# Fitting an antibody Fv to a PilZ domain protein

The target, a PilZ domain-containing protein from Leptolinea, presents a surface of strands and loops where charged groups lie among aromatic and aliphatic side chains. Covering such a surface strips water from both kinds of group, which is generally a benefit for one and a cost for the other.

Target sequence: MSDRRTLHRRHLIYYLKVYDRSTDELLGHLVDITEEGLMIVSESCYTEGQTFKMKMLLPREIEEKEQIEFDARCMWCRKDVNPSLFGVGFKFEYVDVLSRQIIFELIHEFGFSD

Starting Fv: VH: QVQLQQSGAELVRPGTSVKISCKASGYNFNGFDTGWVKQRPGHGLEWIGDILNFLGLTNYNEKFKGKATLTADTSSSTAYMQLSSLTSEDSAVYFCATEGSRGYYWGQGTTLTVSS VL: DIQMTQSSSSFSVSLGDRTTITCKASEDITYVIAWFQQKPGNAPRLLISGAKFLKTGVPSRFSGSGSGKDYTLSITSLQTEDVATYYCQQKIRPPYTFGGGTKLEIK

Modelled complex:
Amino acid sequence: MSDRRTLHRRHLIYYLKVYDRSTDELLGHLVDITEEGLMIVSESCYTEGQTFKMKMLLPREIEEKEQIEFDARCMWCRKDVNPSLFGVGFKFEYVDVLSRQIIFELIHEFGFSD
Amino acid sequence: QVQLQQSGAELVRPGTSVKISCKASGYNFNGFDTGWVKQRPGHGLEWIGDILNFLGLTNYNEKFKGKATLTADTSSSTAYMQLSSLTSEDSAVYFCATEGSRGYYWGQGTTLTVSS
Amino acid sequence: DIQMTQSSSSFSVSLGDRTTITCKASEDITYVIAWFQQKPGNAPRLLISGAKFLKTGVPSRFSGSGSGKDYTLSITSLQTEDVATYYCQQKIRPPYTFGGGTKLEIK
């Protein structure tokens, strides 16, 4: 079975839903976010170089938004210690000004810093 | 195998409360949310709300605020919905669900009958 | 709240026929709509997301279309296993409201 210390070190503090907004399919759940990109955990593995039009649901209304939209490219996909899951890293390709502000607030208000 | 197992059918009197459980297995419960849906014959499906299982953050349909209370117990991987001040309008089948990247995973449903 | 209207509550249809179920939103939902199938005694099953994207394992005789406020679910060559109630749901913002459902029956 998976190494629980590895799973616990991810903290799973933020598991916001991240969708492909062109298909409305759930891509996975947020594990980490920075001003440069995001990492999700998913039951599916995505291809390096693949781009997605994403939307992410917020934990509550922020700047009068319940979700934000951005575009991102898959940079890596690796099997987790839990073999049914994958960690998937993305780099932002487009994020509008308001969404960048909301990401900054998520990082500093909800503990995504460090 | 992702599985959501709900508590059994309830027959209760008006004015009481009931707590429906939704036990998860086959996935990391803490990393997911749990949504709840009401279904009455002739009234279709209604979204009640959802809860972020680890954080305990809830989002309710305004129609169900004060009626439904969502909680989650991460140690038992179980989500709960409490329905209070029951009336005949609360008689329905209630489903829990969680969304994965390959679709929705649903509980089997819990039938609640509120009868005088 | 966004209202989702399925104008027909039930249809009787012959095996092999084409059937179309409609759903109208009270405002533009920009393709953010899902279609569910539900058979008696079961939980709903997601068929289509994003108005037109079939989920894995859903037969190709199902399709979705529409734009703005007006959306359809089509079933070509109806089979006995398609006897069910079909719901649309808008997923653009909470509360994530459902249509009233459309029950298909075989003549």
């Amino acid at each position: 079975m998976s190494d629980r210390r590895t799973l616990h070190r991810r903290h799973l503090i933020y598991y916001l839903k991240v969708y492909d907004r062109s298909t409305d399919e759930l891509l996975g759940h947020l594990v980490d976010i920075t001003e440069e990109g995001l990492m999700i955990v998913s039951e599916s593995c995505y291809t390096e170089g693949q781009t997605f039009k994403m939307k992410m649901l917020l934990p509550r209304e922020i700047e009068e938004k319940e979700q934000i939209e951005f575009d991102a490219r898959c940079m890596w996909c690796r099997k987790d210690v839990n073999p049914s899951l994958f960690g998937v890293g993305f780099k932002f390709e487009y994020v509008d000004v308001l969404s960048r502000q909301i990401i900054f607030e998520l990082i500093h208000e909800f503990g995504f810093s460090d | 195998q992702v599985q959501l197992q709900q508590s059994g059918a309830e027959l209760v009197r008006p004015g009481t409360s009931v707590k429906i459980s939704c036990k998860a297995s086959g996935y990391n419960f803490n990393g997911f949310d749990t949504g709840w849906v009401k279904q009455r014959p002739g009234h279709g499906l209604e979204w009640i709300g959802d809860i972020l299982n680890f954080l305990g953050l809830t989002n309710y349909n305004e129609k169900f605020k004060g009626k439904a209370t969502l909680t989650a117990d991460t140690s038992s991987s179980t989500a709960y919905m409490q329905l209070s001040s029951l009336t005949s309008e609360d008689s329905a089948v209630y489903f829990c669900a969680t969304e994965g990247s390959r679709g929705y995973y649903w509980g089997q449903g819990t039938t609640l009958t509120v009868s005088s | 709240d966004i209202q989702m209207t399925q104008s027909s509550s039930s249809f009787s249809v012959s095996l092999g026929d084409r059937t179309t179920i409609t759903c109208k939103a009270s405002e533009d939902i920009t393709y953010v709509i899902a279609w569910f199938q539900q058979k008696p005694g079961n939980a709903p099953r997601l068929l289509i997301s994003g108005a037109k994207f079939l989920k894995t394992g859903v037969p190709s005789r199902f399709s979705g279309s529409g734009s703005g406020k007006d959306y359809t679910l089509s079933i070509t060559s109806l089979q006995t296993e398609d006897v069910a109630t079909y719901y649309c749901q808008q997923k653009i913002r909470p509360p994530y409201t459902f249509g009233g459902g459309t029950k298909l029956e075989i003549k």

All structures and binding effects here are computed, and none is measured. Binder residues are marked VH or VL, and numbering runs sequentially along each chain. Each variant is built on the current lead and compared with it.

## The VH and VL loops

State whether VH L55M + VL G50K is favourable or unfavourable for binding.

Prediction: Unfavourable. CDR-H2 trades a branched side chain for a flexible one, while CDR-L2 gains bulk and positive charge. Neither the starting design nor this variant has a reliable placement on the target, so contacts cannot explain the result.

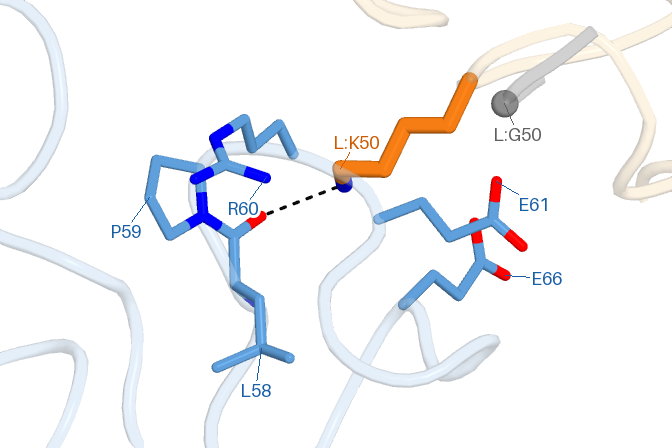
VL G50K near target Pro59, Arg60 and Glu61, with the old binder laid onto the new pose, the old side chain gray, the new one orange and target residues blue. Dashes in these pictures mark polar contacts in a single prediction; the text goes by what most predictions agree on, which may be fewer bonds.

Which direction does binding move with VH D33Y + VL P94S?

Prediction: Downward. CDR-H1 exchanges a negative charge for an aromatic ring, and CDR-L3 loses proline's backbone restraint. Either could matter, but the pose remains uncertain.

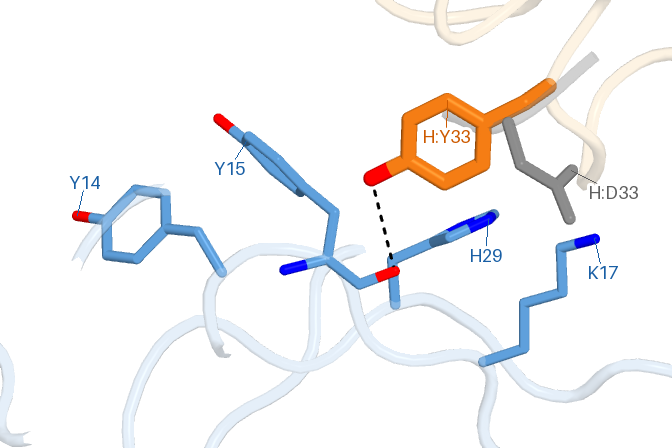
VH D33Y beside target Tyr14, Tyr15, Lys17 and His29.

Does VH N28S make this Fv a better binder?

Prediction: No, a worse one. Serine keeps this CDR-H1 position polar but shortens its reach. There is no dependable pose from which to infer a cause.

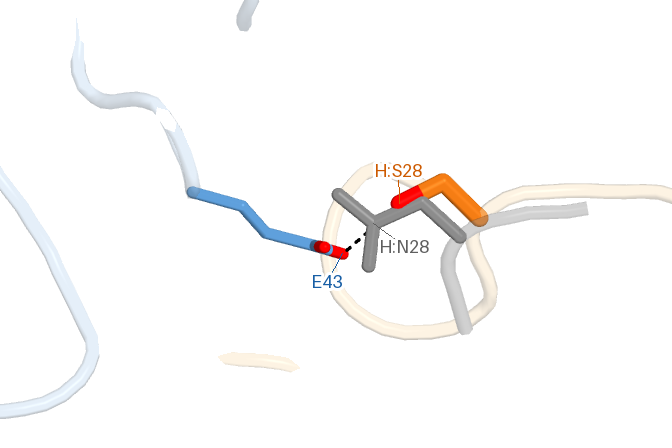
VH N28S near target Glu43, with the old binder laid onto the new pose.

State whether VL F53L + Y96F is favourable or unfavourable for binding.

Prediction: Unfavourable. The replacements remove an aromatic ring from CDR-L2 and a hydroxyl from CDR-L3. Placement is still unresolved, and the starting design remains the current lead.

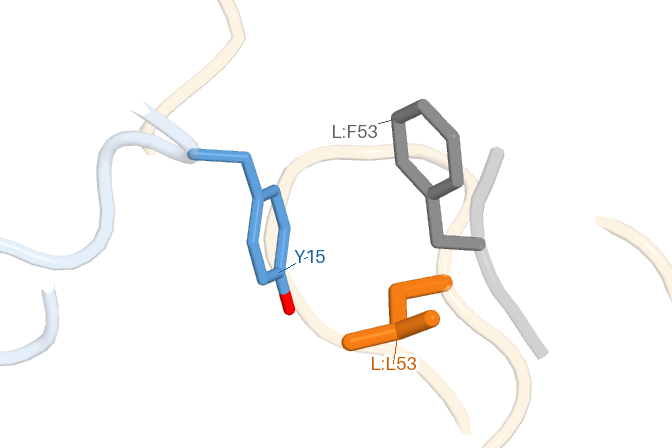
VL F53L near target Tyr15, with the old binder laid onto the new pose.

Which direction does binding move with VL Y96W?

Prediction: Upward, and this variant becomes the current lead. VL Trp96 in CDR-L3 makes no persistent contact with the target, so the benefit may be indirect. This position commonly lies where VH meets VL, and a larger ring might brace the neighbouring loops.

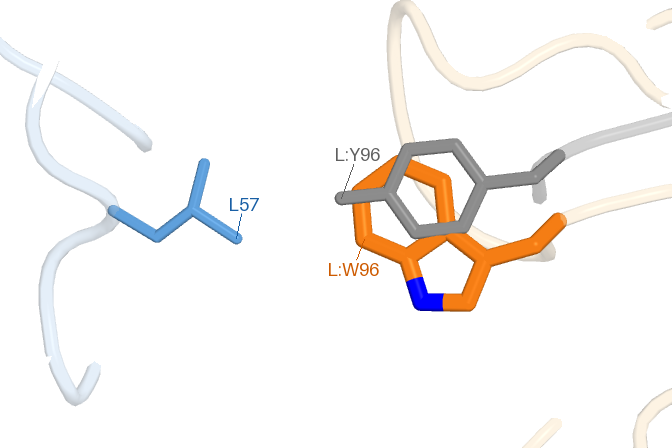
VL Y96W shown with target Leu57.

## Around target Tyr15, Asp24, Glu43 and Pro59

Does VH N30R + G100D make this Fv a better binder?

Prediction: No, a far worse one. In the current lead, VH Asn30 in CDR-H1 grazes target Tyr15, and VH Gly100 in CDR-H3 brushes target Leu26 and Glu43. The variant has no reliable pose. Aspartate could repel target Glu43, though the arginine may also contribute.

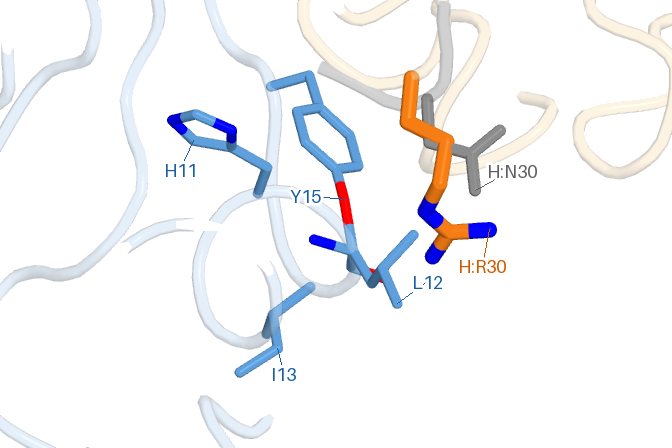
VH N30R near target His11, Leu12, Ile13 and Tyr15, with the variant laid onto the earlier pose.

State whether VL V32S is favourable or unfavourable for binding.

Prediction: Strongly unfavourable. VL Val32 in CDR-L1 only skims target Asp24 and Lys55, yet with serine the placement becomes uncertain. Such light contacts hardly explain the loss; valine's nonpolar bulk may support the loop itself.

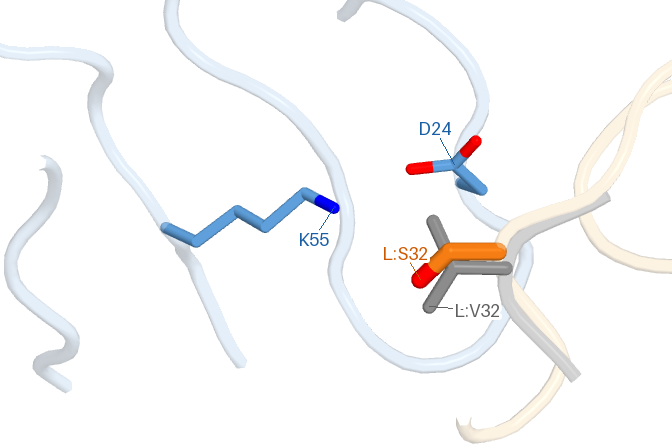
VL V32S near target Asp24 and Lys55, with the variant laid onto the earlier pose.

Which direction does binding move with VH L57N?

Prediction: Sharply downward. VH Leu57 in CDR-H2 rests against target Pro59, and the asparagine variant has no well-defined pose. An amide is probably a poor partner for a proline ring, which offers it no hydrogen bonds in exchange for lost water.

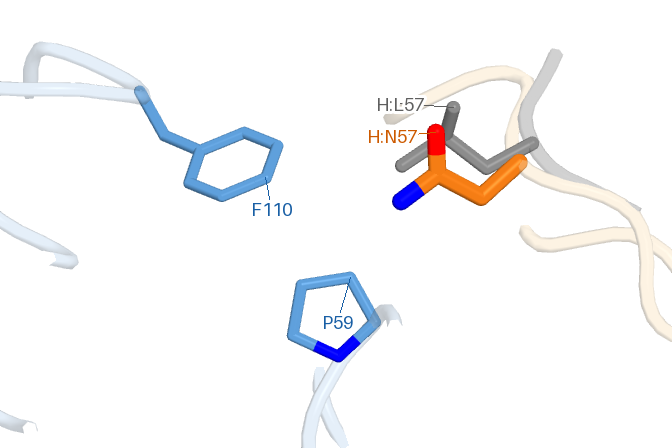
VH L57N near target Pro59 and Phe110, with the variant laid onto the earlier pose.

Does VH G100I + VL P94H improve binding?

Prediction: No, it makes binding far worse. VH Gly100 lies at the edge of target Leu26 and Glu43, while VL Pro94 sits against target Glu66. The variant cannot be placed reliably. Glycine and proline both have unusual backbone preferences, so either replacement could reshape its loop.

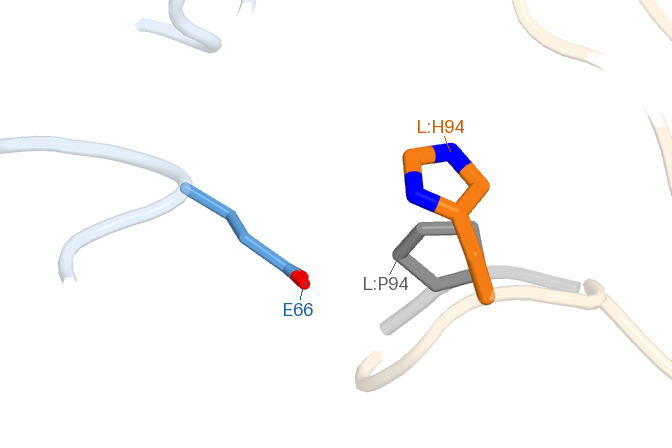
VL P94H near target Glu66, with the variant laid onto the earlier pose.

State whether VH L57P + R102Y is favourable or unfavourable for binding.

Prediction: Strongly unfavourable. The replacements remove the leucine that meets target Pro59 and a CDR-H3 arginine that grazes target Glu43, leaving the pose in doubt. Proline may distort CDR-H2, and losing positive charge near a glutamate may also be costly.

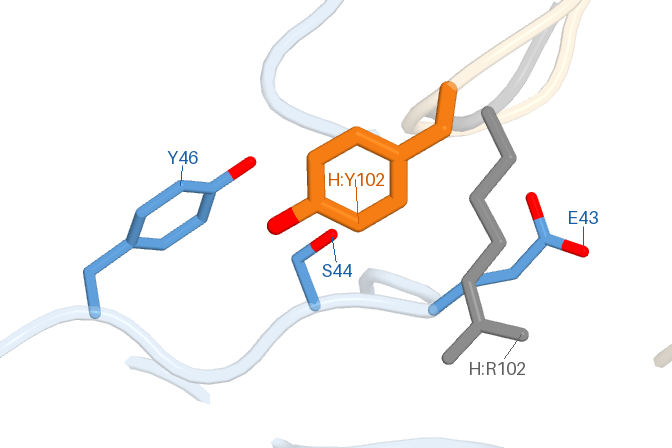
VH R102Y near target Glu43, Ser44 and Tyr46, with the variant laid onto the earlier pose.

Which direction does binding move with VH Y105K?

Prediction: Downward. VH Tyr105 in CDR-H3 lies against target Glu43 and hydrogen-bonds to it. Lysine offers a complementary charge but yields no dependable pose, suggesting that charge cannot substitute for the ring's shape. The current lead still carries only VL Y96W.

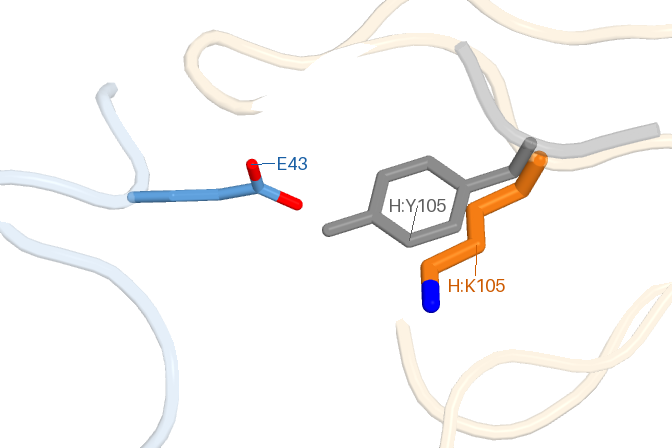
VH Y105K beside target Glu43.

## Around target His29 and Ser44

Does VH N28S + G31I make this Fv a better binder?

Prediction: Yes, a far better one, and both CDR-H1 replacements join the current lead. VH Gly31 only brushes target Tyr15 and His29, whereas isoleucine nestles against both and target Val41, with a backbone hydrogen bond to target His29. VH Ser28 hydrogen-bonds to target Asn82, where the asparagine has no lasting contact. Elsewhere, VH Phe32, Leu52 and Leu55 gain packing against target Glu43, Lys17 and Leu12, respectively.

Filling a nonpolar patch with isoleucine is a plausible explanation, especially as VH N28S alone harms the starting design. However, that background differs and VH G31I is not tested alone, so the credit belongs to the pair.

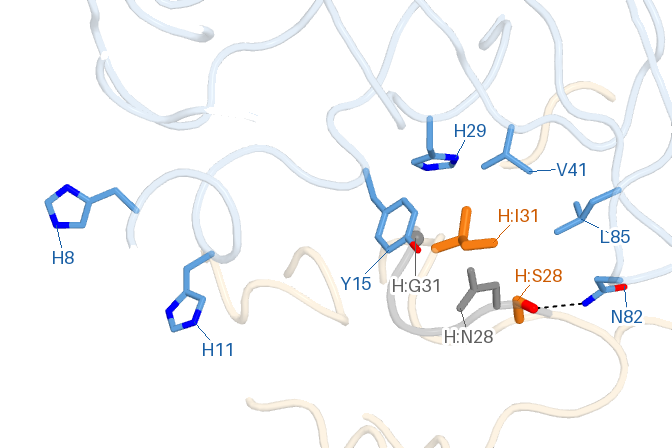
VH N28S + G31I with target residues including Tyr15, His29, Val41 and Asn82.

State whether VH L57I + S101T is favourable or unfavourable for binding.

Prediction: Favourable, and both replacements are carried forward. VH Ile57 preserves the nonpolar contact with target Pro59. In CDR-H3, VH Thr101 keeps serine's backbone hydrogen bond to target Glu43 and its hydrogen bond to target Ser44, and adds packing against the latter. Threonine's extra methyl may improve the fit, although neither replacement is isolated. The gain comes despite VH Leu52 losing its packing against target Lys17.

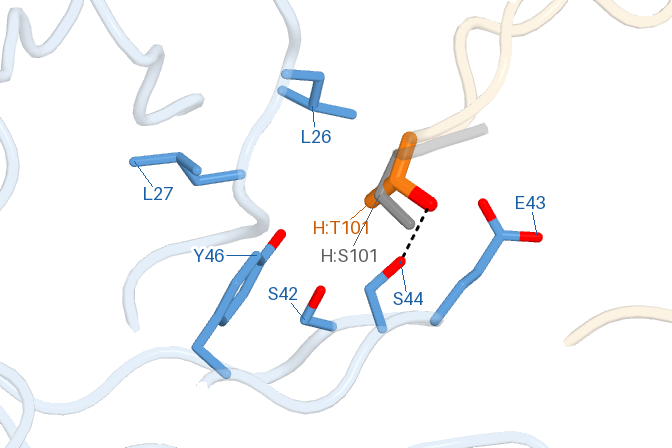
VH S101T with target residues including Ser42, Glu43, Ser44 and Tyr46.

## CDR-H1 and the third loop of each chain

Which direction does binding move with VH F32N + VL P94F?

Prediction: Sharply downward. VH Phe32 in CDR-H1 lies against target Glu43, but asparagine merely grazes that residue and target His29. VL Phe94 loses proline's contact with target Glu66 and finds no steady substitute. The Fv shifts, losing the packing of VH Ile57 with target Pro59 and VH Glu99 with target Lys17, along with the backbone hydrogen bond from VH Thr101 to target Glu43. Either replacement could be responsible.

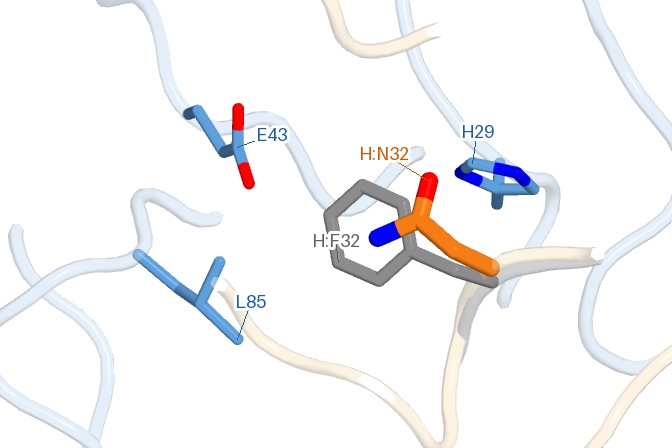
VH F32N beside target His29, Glu43 and Leu85.

Does VH G100L + VL P94F improve binding?

Prediction: No, it makes binding far worse. Like glycine, VH Leu100 only skims target Leu26 and Glu43, and VL Phe94 again gives up the contact with target Glu66. The pose moves, bringing CDR-H1 against target Ser84 and Leu85, while VH Ile31, Asp33 and Ile57 lose packing with target His29, Lys17 and Pro59, respectively. The added bulk appears to displace useful contacts, though each replacement's share is unknown.

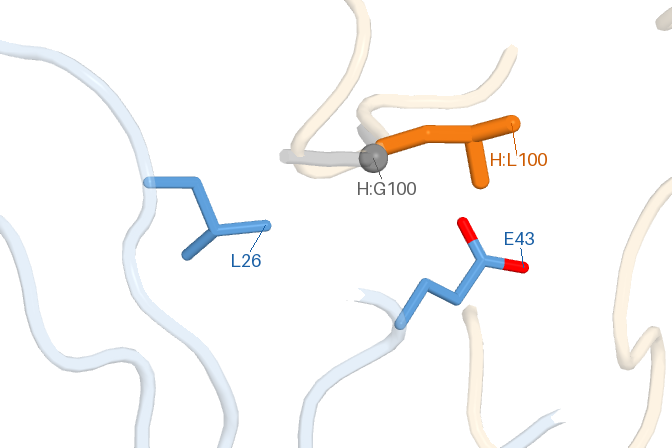
VH G100L beside target Leu26 and Glu43.

State whether VH E99V + Y105F is favourable or unfavourable for binding.

Prediction: Strongly unfavourable. VH Glu99 in CDR-H3 forms a salt bridge with target Lys17, hydrogen-bonds to target Tyr19, and lies against both and target Leu26. Valine's side chain can make neither polar interaction, and the pose becomes unreliable. VH Tyr105 only brushes target Glu43 in the current lead, so losing the carboxylate is the likelier cause, though unproven.

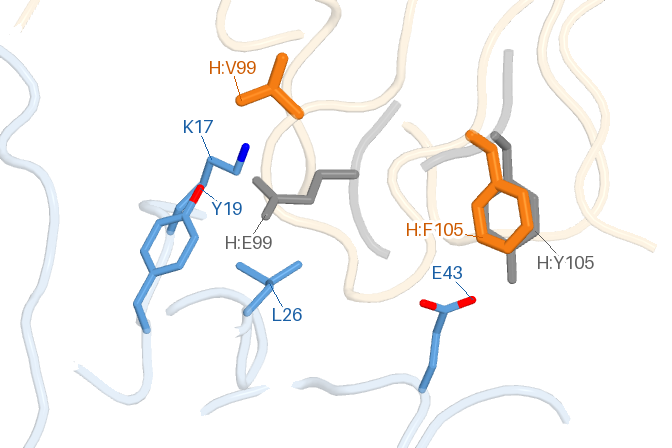
VH E99V + Y105F near target Lys17, Tyr19, Leu26 and Glu43, with the variant laid onto the earlier pose.

Which direction does binding move with VH F32N alone?

Prediction: Sharply downward. The ring's packing against target Glu43 gives way to a faint contact with target His29. VH Ile31 gains contact with target Leu85, but VH Thr101 loses packing with target Ser44, and VL Gly50 loses its backbone hydrogen bond to target Thr23. This replacement suffices for a large loss, perhaps because the ring helps seat both chains.

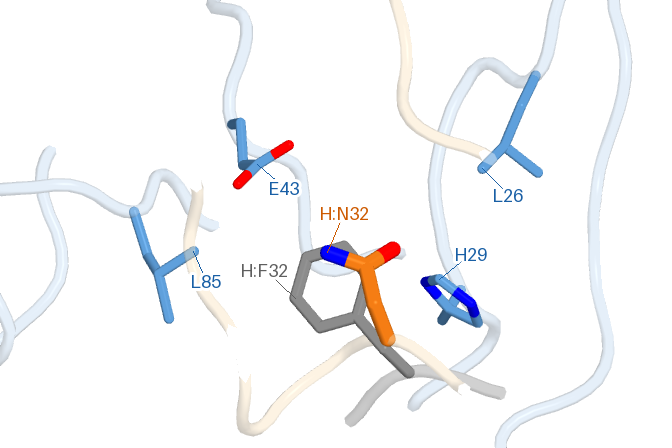
VH F32N beside target Leu26, His29, Glu43 and Leu85.

Does VL I92G make this Fv a better binder?

Prediction: No, a far worse one. VL Ile92 in CDR-L3 lightly touches target Gln67, and glycine grazes target Glu66 instead. The Fv shifts: CDR-H1 gains packing with target Leu85 and His29, but VH Asp33 and Glu99 lose theirs with target Lys17, as does VH Ile57 with target Pro59. Glycine may loosen a loop that helps orient the binder.

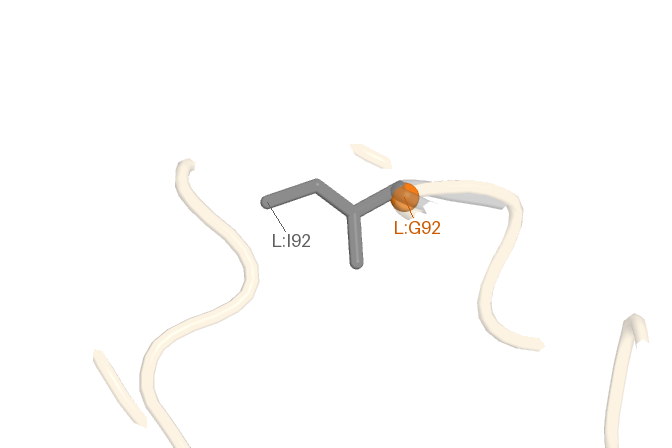
VL I92G, with the old binder laid onto the new pose and no target residue close enough to draw.

## The whole interface

The best design carries VH N28S + G31I + L57I + S101T and VL Y96W. It is predicted to bind far better than the starting design, with a confidently modelled interface.

Final Fv: VH: QVQLQQSGAELVRPGTSVKISCKASGYSFNIFDTGWVKQRPGHGLEWIGDILNFLGITNYNEKFKGKATLTADTSSSTAYMQLSSLTSEDSAVYFCATEGTRGYYWGQGTTLTVSS VL: DIQMTQSSSSFSVSLGDRTTITCKASEDITYVIAWFQQKPGNAPRLLISGAKFLKTGVPSRFSGSGSGKDYTLSITSLQTEDVATYYCQQKIRPPWTFGGGTKLEIK

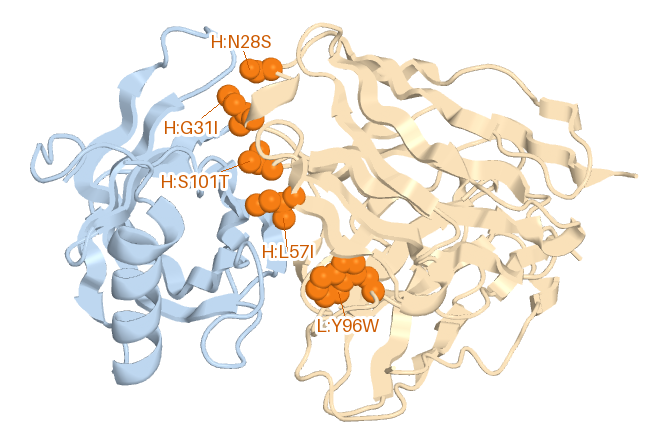
The final complex, with the target pale blue, the binder pale orange and side chains that differ from the start as orange spheres.

The predictions favour nonpolar side chains on the target's rings and aliphatic patches. VH Ile31 covers target Tyr15, His29 and Val41; VH Phe54 and Leu55 together cover target Leu12, Tyr14 and Tyr15; and a branched aliphatic residue at VH 57 meets target Pro59. Rings also pack against polar residues, with VH Phe32 on target Glu43, VL Phe53 on target Thr23 and VL Pro94 on target Glu66.

They also favour well-placed polar partners. Acidic VH Asp33 and Glu99 pair with target Lys17, while basic VL Lys91 and Lys55 pair with target Asp24 and Glu25, respectively. A small hydroxyl-bearing residue at VH 101 suits target Glu43 and Ser44, and VL Ser49 and Gly50 hydrogen-bond to the backbone of target Thr23.

The predictions argue against asparagine at VH 32 or 57 and lysine at VH 105. With less certainty, because the replacements come in pairs, they also argue against replacing VH Glu99, VH Gly100 or VL Pro94. Finally, they favour keeping the bulk of VL Val32, Ile92 and Trp96, which matter despite making little or no contact with the target.